Design review of a minibinder against a Bacteroidota CoA-binding domain-containing protein

The surface covered on the target, a CoA-binding domain-containing protein from Bacteroidota, combined helices rich in phenylalanine with loops bearing many polar and basic side chains. The structures here were modeled and the outcomes computed, so every effect on binding is a prediction.

Target sequence: MTITKANIDIFLTHKNIAVIGASARTKKFGNEVIKELVKKGYAVYPIHLTAETLEGVKCYHSIGELPAEVQSIHISTNNKKANDIIVAAKQKGMTQIWVQQRSENEKTYDLANGVNMITNQCFLMHLGPVKGGHKFHRSIKSFFGKLPK

Starting sequence of the 89-residue binder: DEELVREVQEYYDEFEAALEFLRREFESGGFEDLRELADMIKLVIWEIIDAINFIEDEEDDSEDVIEIKEKIEKVKDDLERLLRRVRAQ

Backbone model:
């Protein structure tokens, strides 16, 4: 599956976004996603089974509880859980699904039909501008060119 | 798992190289705008958090994986200290 800049740009235009994979107990990547999305003016809908808030934002306890206007989800759970979450998001009618790099497996790609699915990409590299230039961003990306998929 | 050990060793090697690159850029004045340097440091920290979460999700408690994860955590700590130095300028 080929991910294009257009696919990423479309995902980023949706300003109501669910985030699943953050933790109330430890600092996880999903926690950084919530914080950066809030800084950028997104309406953020964290999903957590038991927490009432994450990073100061009100949580929902399932995808089914999400307001209908939430069409986008970022998934940073482990690769054993991500596919069930994708199925639930599609059943809810969500159209924009970002599976954080390392959260997908081979079966994940079979679920891309009918939605804008982003895989094998680090969300925060695309969300936050690295202020001051693409040259330095590309230099750091070059160091991580062999980071695991 | 030997494949996992090799994979996480590669993470550490690249994170350590990134730390050394960013330290040199700070000390040499290689970035004209220190906000750019801070952004680059933060990006590496985010990549490290992502990698640590992956390692923890594998639930491998071998001595080799634990040792390498601790070295990666130290790189993250060193980057956080560097970020504070950059922001103090």

Each variant was made from the parent sequence, meaning the best design at that point. The starting design had no reliable placement on the target, so its residues had no assignable contacts.

E10A removed a negative charge from the binder's first helix. The variant was about level with the parent sequence by the score and was not kept. Its placement remained uncertain.

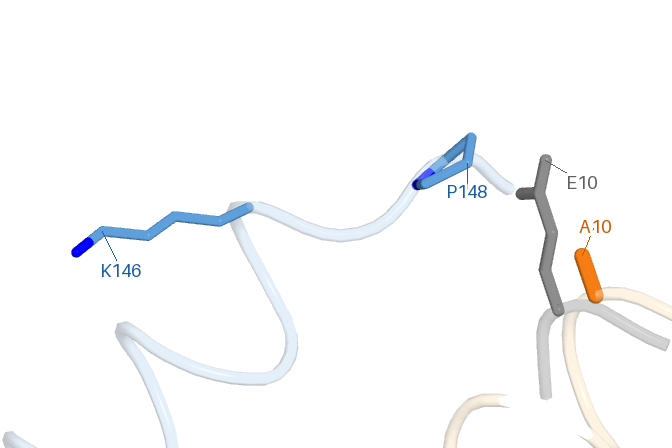
E10A is shown with the old side chain in gray, the new one in orange, and target residues K146 and P148 in blue. The close-ups each come from a single predicted structure, whose polar contacts are dashed; only those that persist from model to model count as bonds in the text.

F54S exchanged an aromatic ring on the binder's second helix for a small polar side chain. Binding was predicted to be weaker. With neither design reliably docked, the contacts offered no explanation.

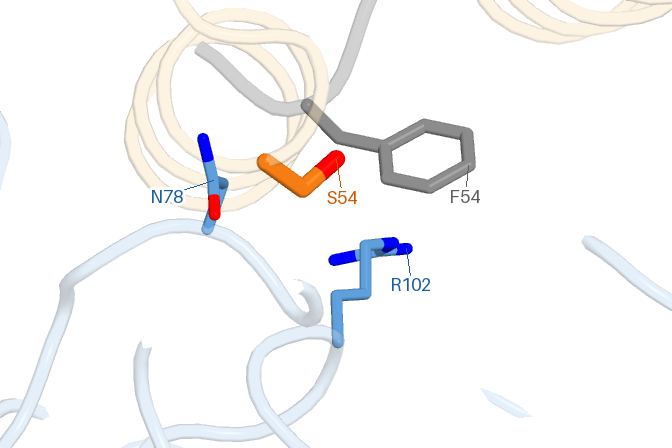
F54S is shown with target residues N78 and R102.

D57E lengthened an acidic side chain on the second helix by one carbon. This variant was inferior by the score, and it too lacked a dependable pose to interpret.

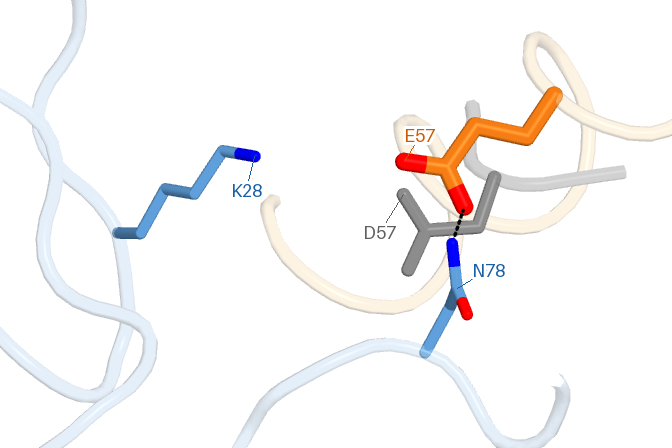
D57E is shown with target residues K28 and N78.

E14R reversed a charge on the first helix. The variant was predicted to bind far more tightly and became the parent sequence. The binder now had a defined pose, although R14 only grazed target F143, F144 and G145. Such light contact did not explain so large a gain; a more favorable charge distribution on this very acidic binder was one possibility.

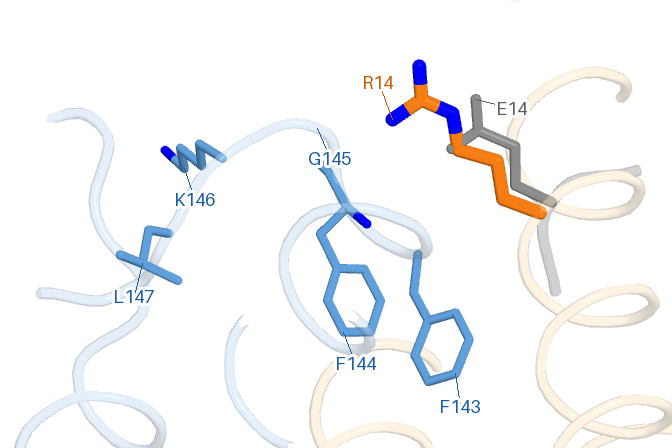
E14R is shown with target residues F143, F144, G145, K146 and L147.

E36N altered a second-helix glutamate that lay against target G132 and F136 and hydrogen-bonded to the backbone of G133. The variant was predicted to bind more weakly. N36 kept no lasting contact with the target, probably because a shorter, neutral side chain was a poorer partner for that loop's backbone.

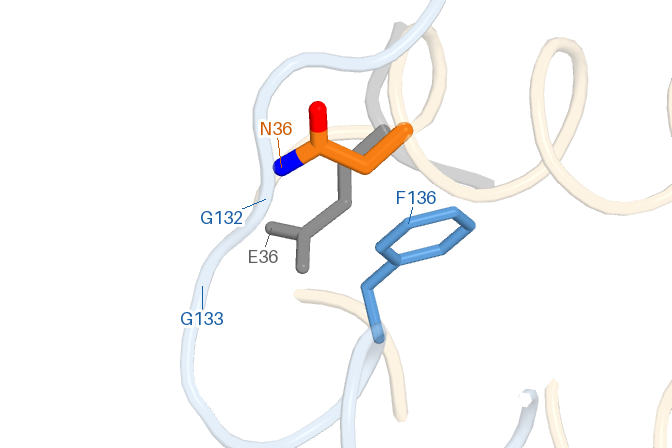
Binder mutation E36N is shown with target residues G132, G133 and F136.

R14T put threonine in place of the arginine that brushed target F143, F144 and G145. The result was far inferior by the score, and the defined pose was lost. Since threonine also lacked the original negative charge, the earlier gain seemed to depend on something arginine supplied, perhaps its positive charge, length or greater preference for helices.

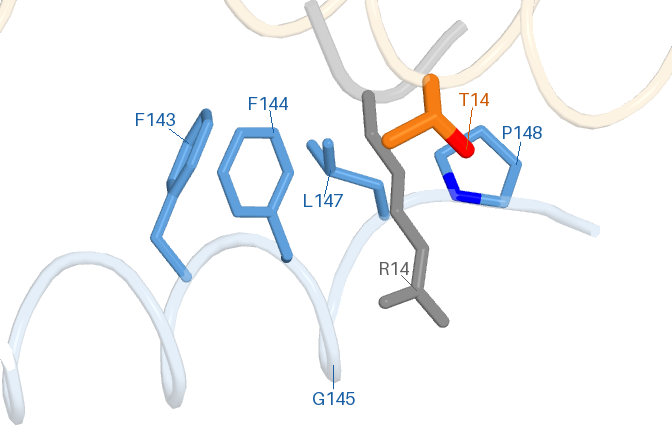
R14T is shown with target residues F143, F144, G145, L147 and P148.

E36Y placed an aromatic ring where the binder's glutamate met target G132, G133 and F136. Predicted binding was much weaker, and the binder could not be placed reliably. Together with E36N, this suggested that the glycine-containing loop favored glutamate's reach and charge over a neutral hydrogen-bonding group.

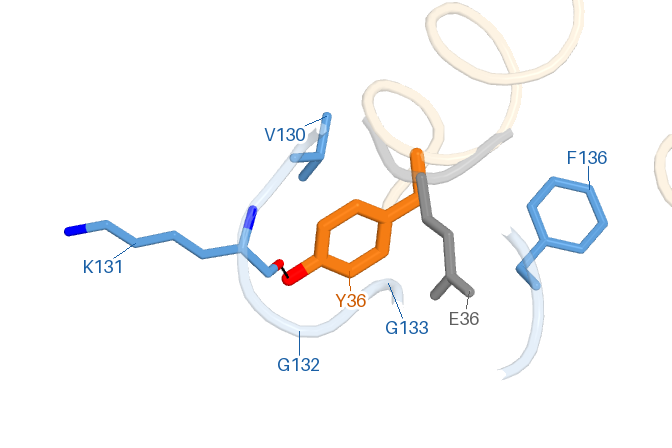
Binder mutation E36Y is shown with target residues V130, K131, G132, G133 and F136.

W46M replaced a second-helix tryptophan that rested on target E32, E36 and L124 and hydrogen-bonded to E32. The variant was inferior by the score, with an uncertain pose. Methionine is hydrophobic but has neither the broad ring nor its NH donor, and either could have mattered on this partly polar patch.

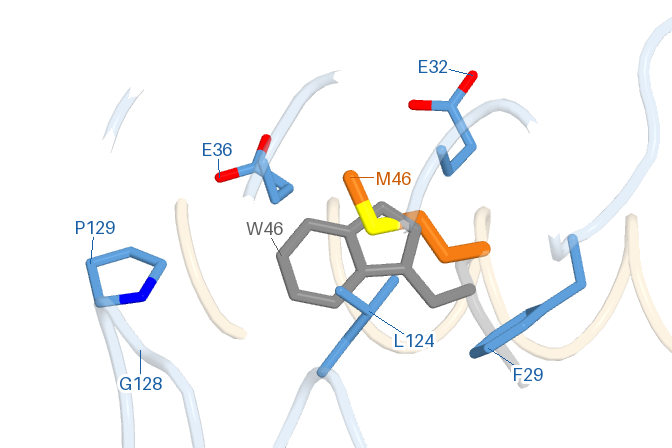
W46M is shown with target residues F29, E32, E36, L124, G128 and P129.

D57E was tried again, now in the parent sequence carrying R14, where D57 touched target N78. It was predicted to bind more weakly and had no trustworthy placement. Because the charge was unchanged, the added length was the likely difficulty.

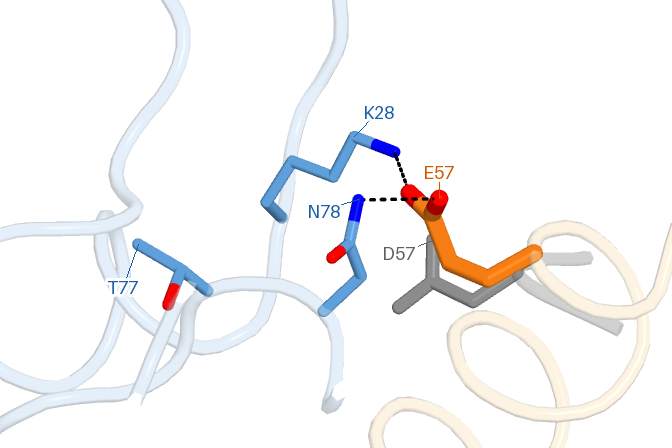
D57E is shown with target residues K28, T77 and N78.

E47Y and I49L were made together on the second helix. Binder E47 had hydrogen-bonded to target Q101 and lain against C122 and F144, while binder I49 had rested on target F29. The pair was far inferior by the score and left the pose unresolved. A bulky ring may have disrupted the Q101 contact, or leucine may have fitted F29 poorly, but neither mutation was tested alone.

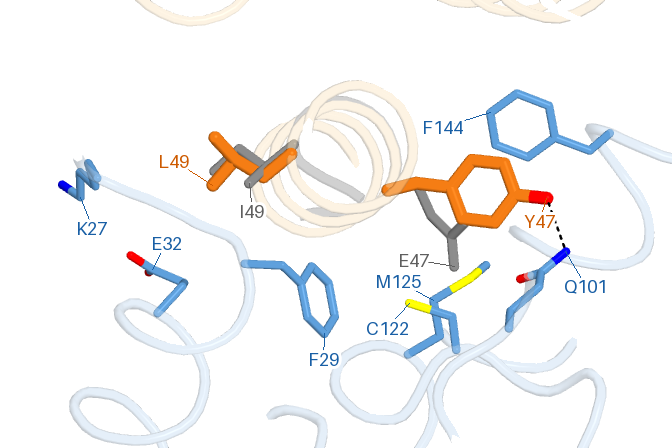
E47Y and I49L are shown with target residues K27, F29, E32, Q101, C122, M125 and F144.

Y11D changed a first-helix tyrosine that leaned on target R102 and hydrogen-bonded to it. The variant was predicted to bind more tightly, and D11 joined R14 in the parent sequence. D11 formed a salt bridge with R102, as did binder E7, while binder D50 lost its own. Pairing that arginine with first-helix acids apparently outweighed both this loss and a new close approach between the positive charges of binder K42 and target K39.

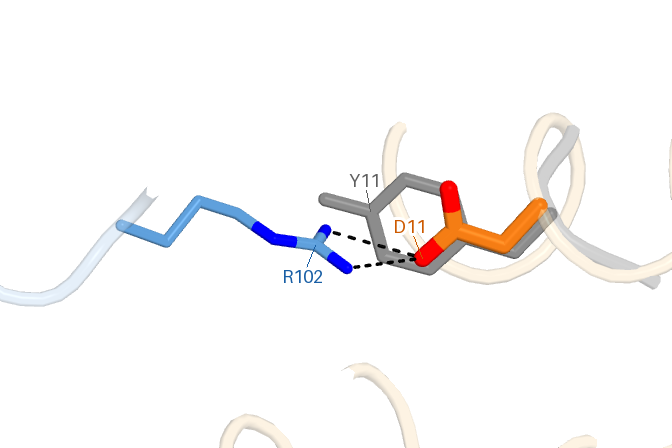
Y11D is shown with target residue R102.

V44I and A51D changed a binder valine that sat against target F144 and an alanine that just reached target R102. This variant was predicted to bind far more weakly. I44 still met F144, and D51 gained a salt bridge with R102, so the contacts did not account for the loss. Crowding by either larger side chain was possible, and an added salt bridge was evidently no guarantee of improvement.

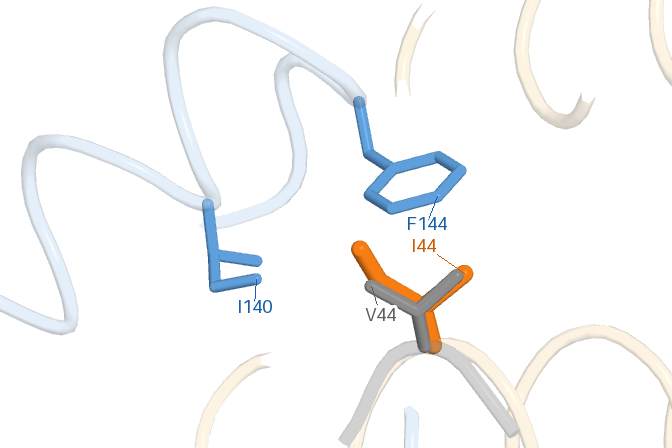
V44I is shown with target residues I140 and F144.

D13E and A18G came together on the first helix, where D13 had no persistent target contact and A18 lay against target F143. By the score, the variant was far inferior. E13 remained unengaged, and G18 scarcely reached F143. Binder E7, V44 and E47 lost their contacts with target R102, F144 and M125, respectively, and binder R14 came near the like-charged R102. Glycine may have reduced packing and loosened the helix, though its effect could not be separated from that of D13E.

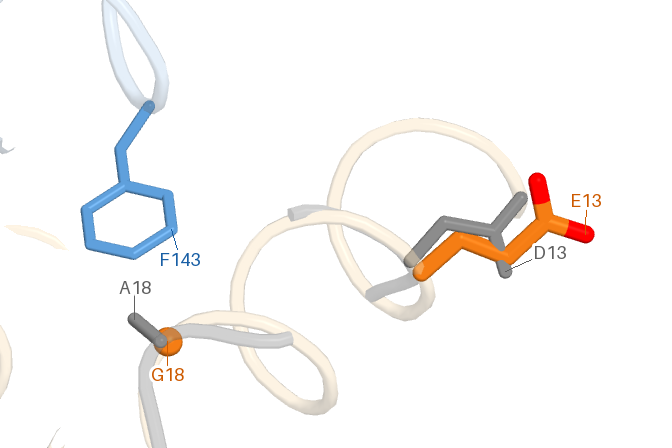
A18G and D13E are shown with target residue F143.

F21R introduced a charge where the binder's phenylalanine covered target S139 and F143. Binding was predicted to be much weaker. R21 hydrogen-bonded to S139 and touched F136 but no longer met F143. Packing shifted around binder L22 and M40, and the salt bridge from binder E7 to target R102 disappeared. The new polar contact was probably a poor substitute for packing between aromatic rings.

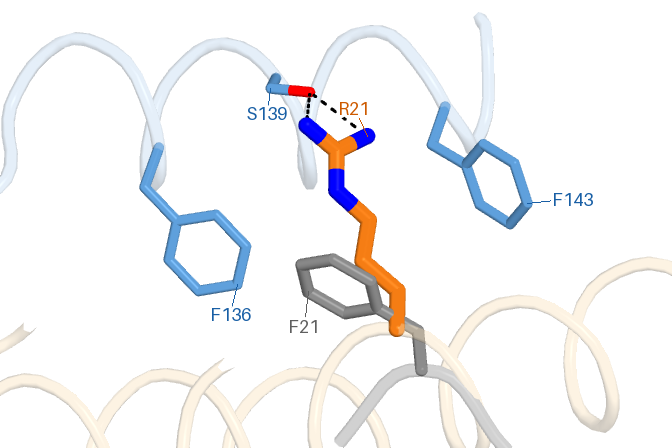
F21R is shown with target residues F136, S139 and F143.

D57N neutralized the binder aspartate beside target N78. Predicted binding was essentially unchanged, and the parent sequence was retained. N57 still touched N78, while binder N53 moved its packing from target K28 to F29 and its hydrogen bond from the backbone of F29 to that of S76. Binder K42 also drew away from target K39. At position 57, length appeared to matter more than charge.

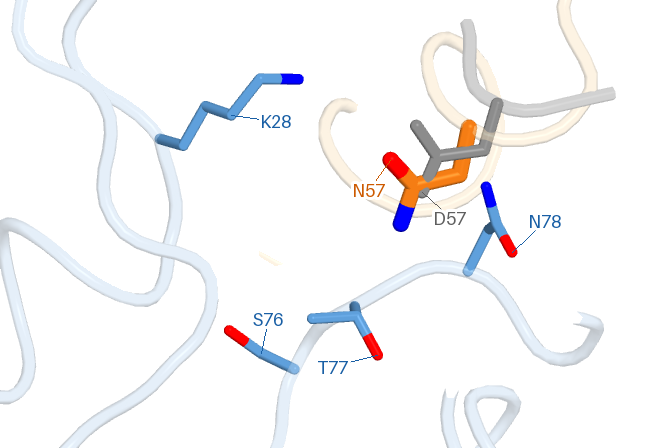
D57N is shown with target residues K28, S76, T77 and N78.

E10A and L43A shortened a binder glutamate with no stable target contact and a leucine that nestled against target M125 and F136. The variant was inferior by the score. A10 stayed unengaged, and A43 kept M125 but lost F136. Binder F31 and D50 lost their packing against target F136 and Q100, respectively, and binder R14 approached target R102. Reduced hydrophobic bulk at 43 was a plausible but unproven cause, since E10A had been tested alone only before the binder had a defined pose.

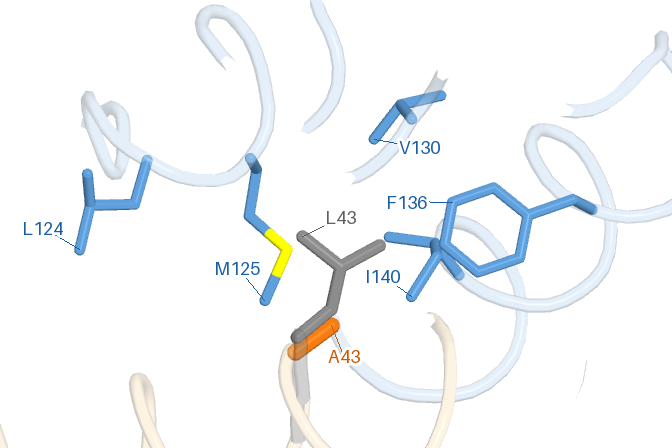
L43A is shown with target residues L124, M125, V130, F136 and I140.

E7Q took the charge off a binder glutamate that formed a salt bridge with target R102. The variant was predicted to bind more weakly. Q7 held no consistent contact, although binder L43 picked up target V130. Glutamine is nearly the same size as glutamate, which pointed to charge as the useful property here.

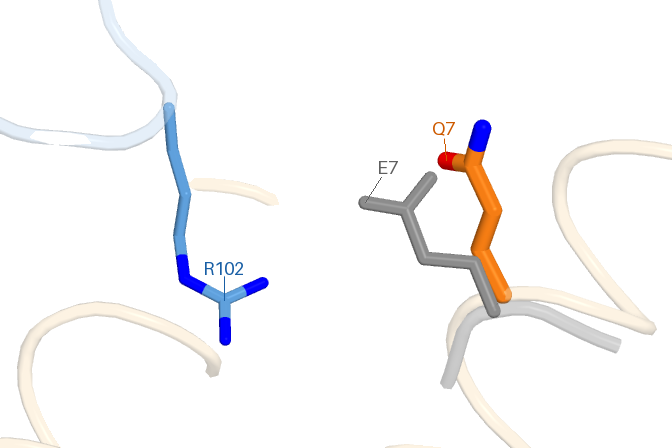
E7Q is shown with target residue R102.

N53T and D57N were combined on the second helix. N53 had touched target K28 and hydrogen-bonded to the backbone of F29, and D57 had rested on target N78. The pair was superior by the score and was kept. T53 preserved the asparagine's contacts and added packing against F29, while N57 kept N78 and gained hydrogen bonds to target K28 and the S76 backbone. Since D57N alone had made no clear difference, the gain seemed to require T53, acting either by itself or by positioning N57.

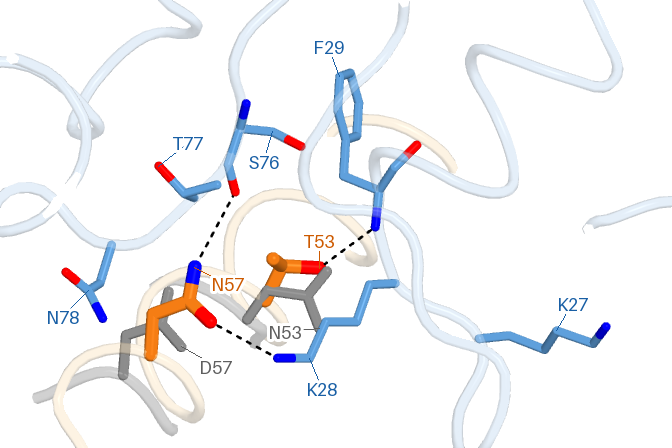
N53T and D57N are shown with target residues K27, K28, F29, S76, T77 and N78.

That variant, carrying Y11D, E14R, N53T and D57N, was the best design overall. It was predicted to bind far more tightly than the starting design, with a confidently modeled interface.

Final sequence: DEELVREVQEDYDRFEAALEFLRREFESGGFEDLRELADMIKLVIWEIIDAITFIENEEDDSEDVIEIKEKIEKVKDDLERLLRRVRAQ

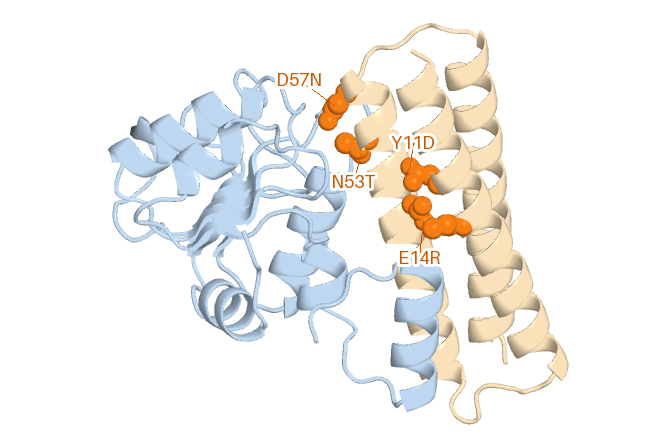
The final complex is shown with the target in pale blue, the binder in pale orange, and side chains that differ from the start as orange spheres.

Taken together, the predictions favored hydrophobic cover for the target helix bearing F136, I140, F143 and F144, supplied by binder F15, A18, F21, M40, L43 and V44. Beside this core, they favored tryptophan at binder position 46 against target E32 and L124, and glutamate at binder position 36 to reach the target's G133 backbone. Binder E47 and D50 provided hydrogen bonds in the target's Q100 and Q101 loop, and binder I49 covered target F29, though none of these was probed alone.

The predictions also favored acids at binder positions 7 and 11 facing target R102, and threonine at 53 with asparagine at 57 against the target loops around K28 and S76. Arginine was clearly preferred over glutamate or threonine at binder position 14, despite having no firm contact in the final model. They disfavored asparagine or tyrosine at binder position 36, arginine at 21, methionine at 46, glutamate at 57 and neutralizing E7. Serine at 54 also fared poorly, and the retained F54 ultimately lay against target R102. On the less certain evidence of paired mutations, they argued against trimming binder positions 18 and 43 or adding bulk at 44, 47 and 51.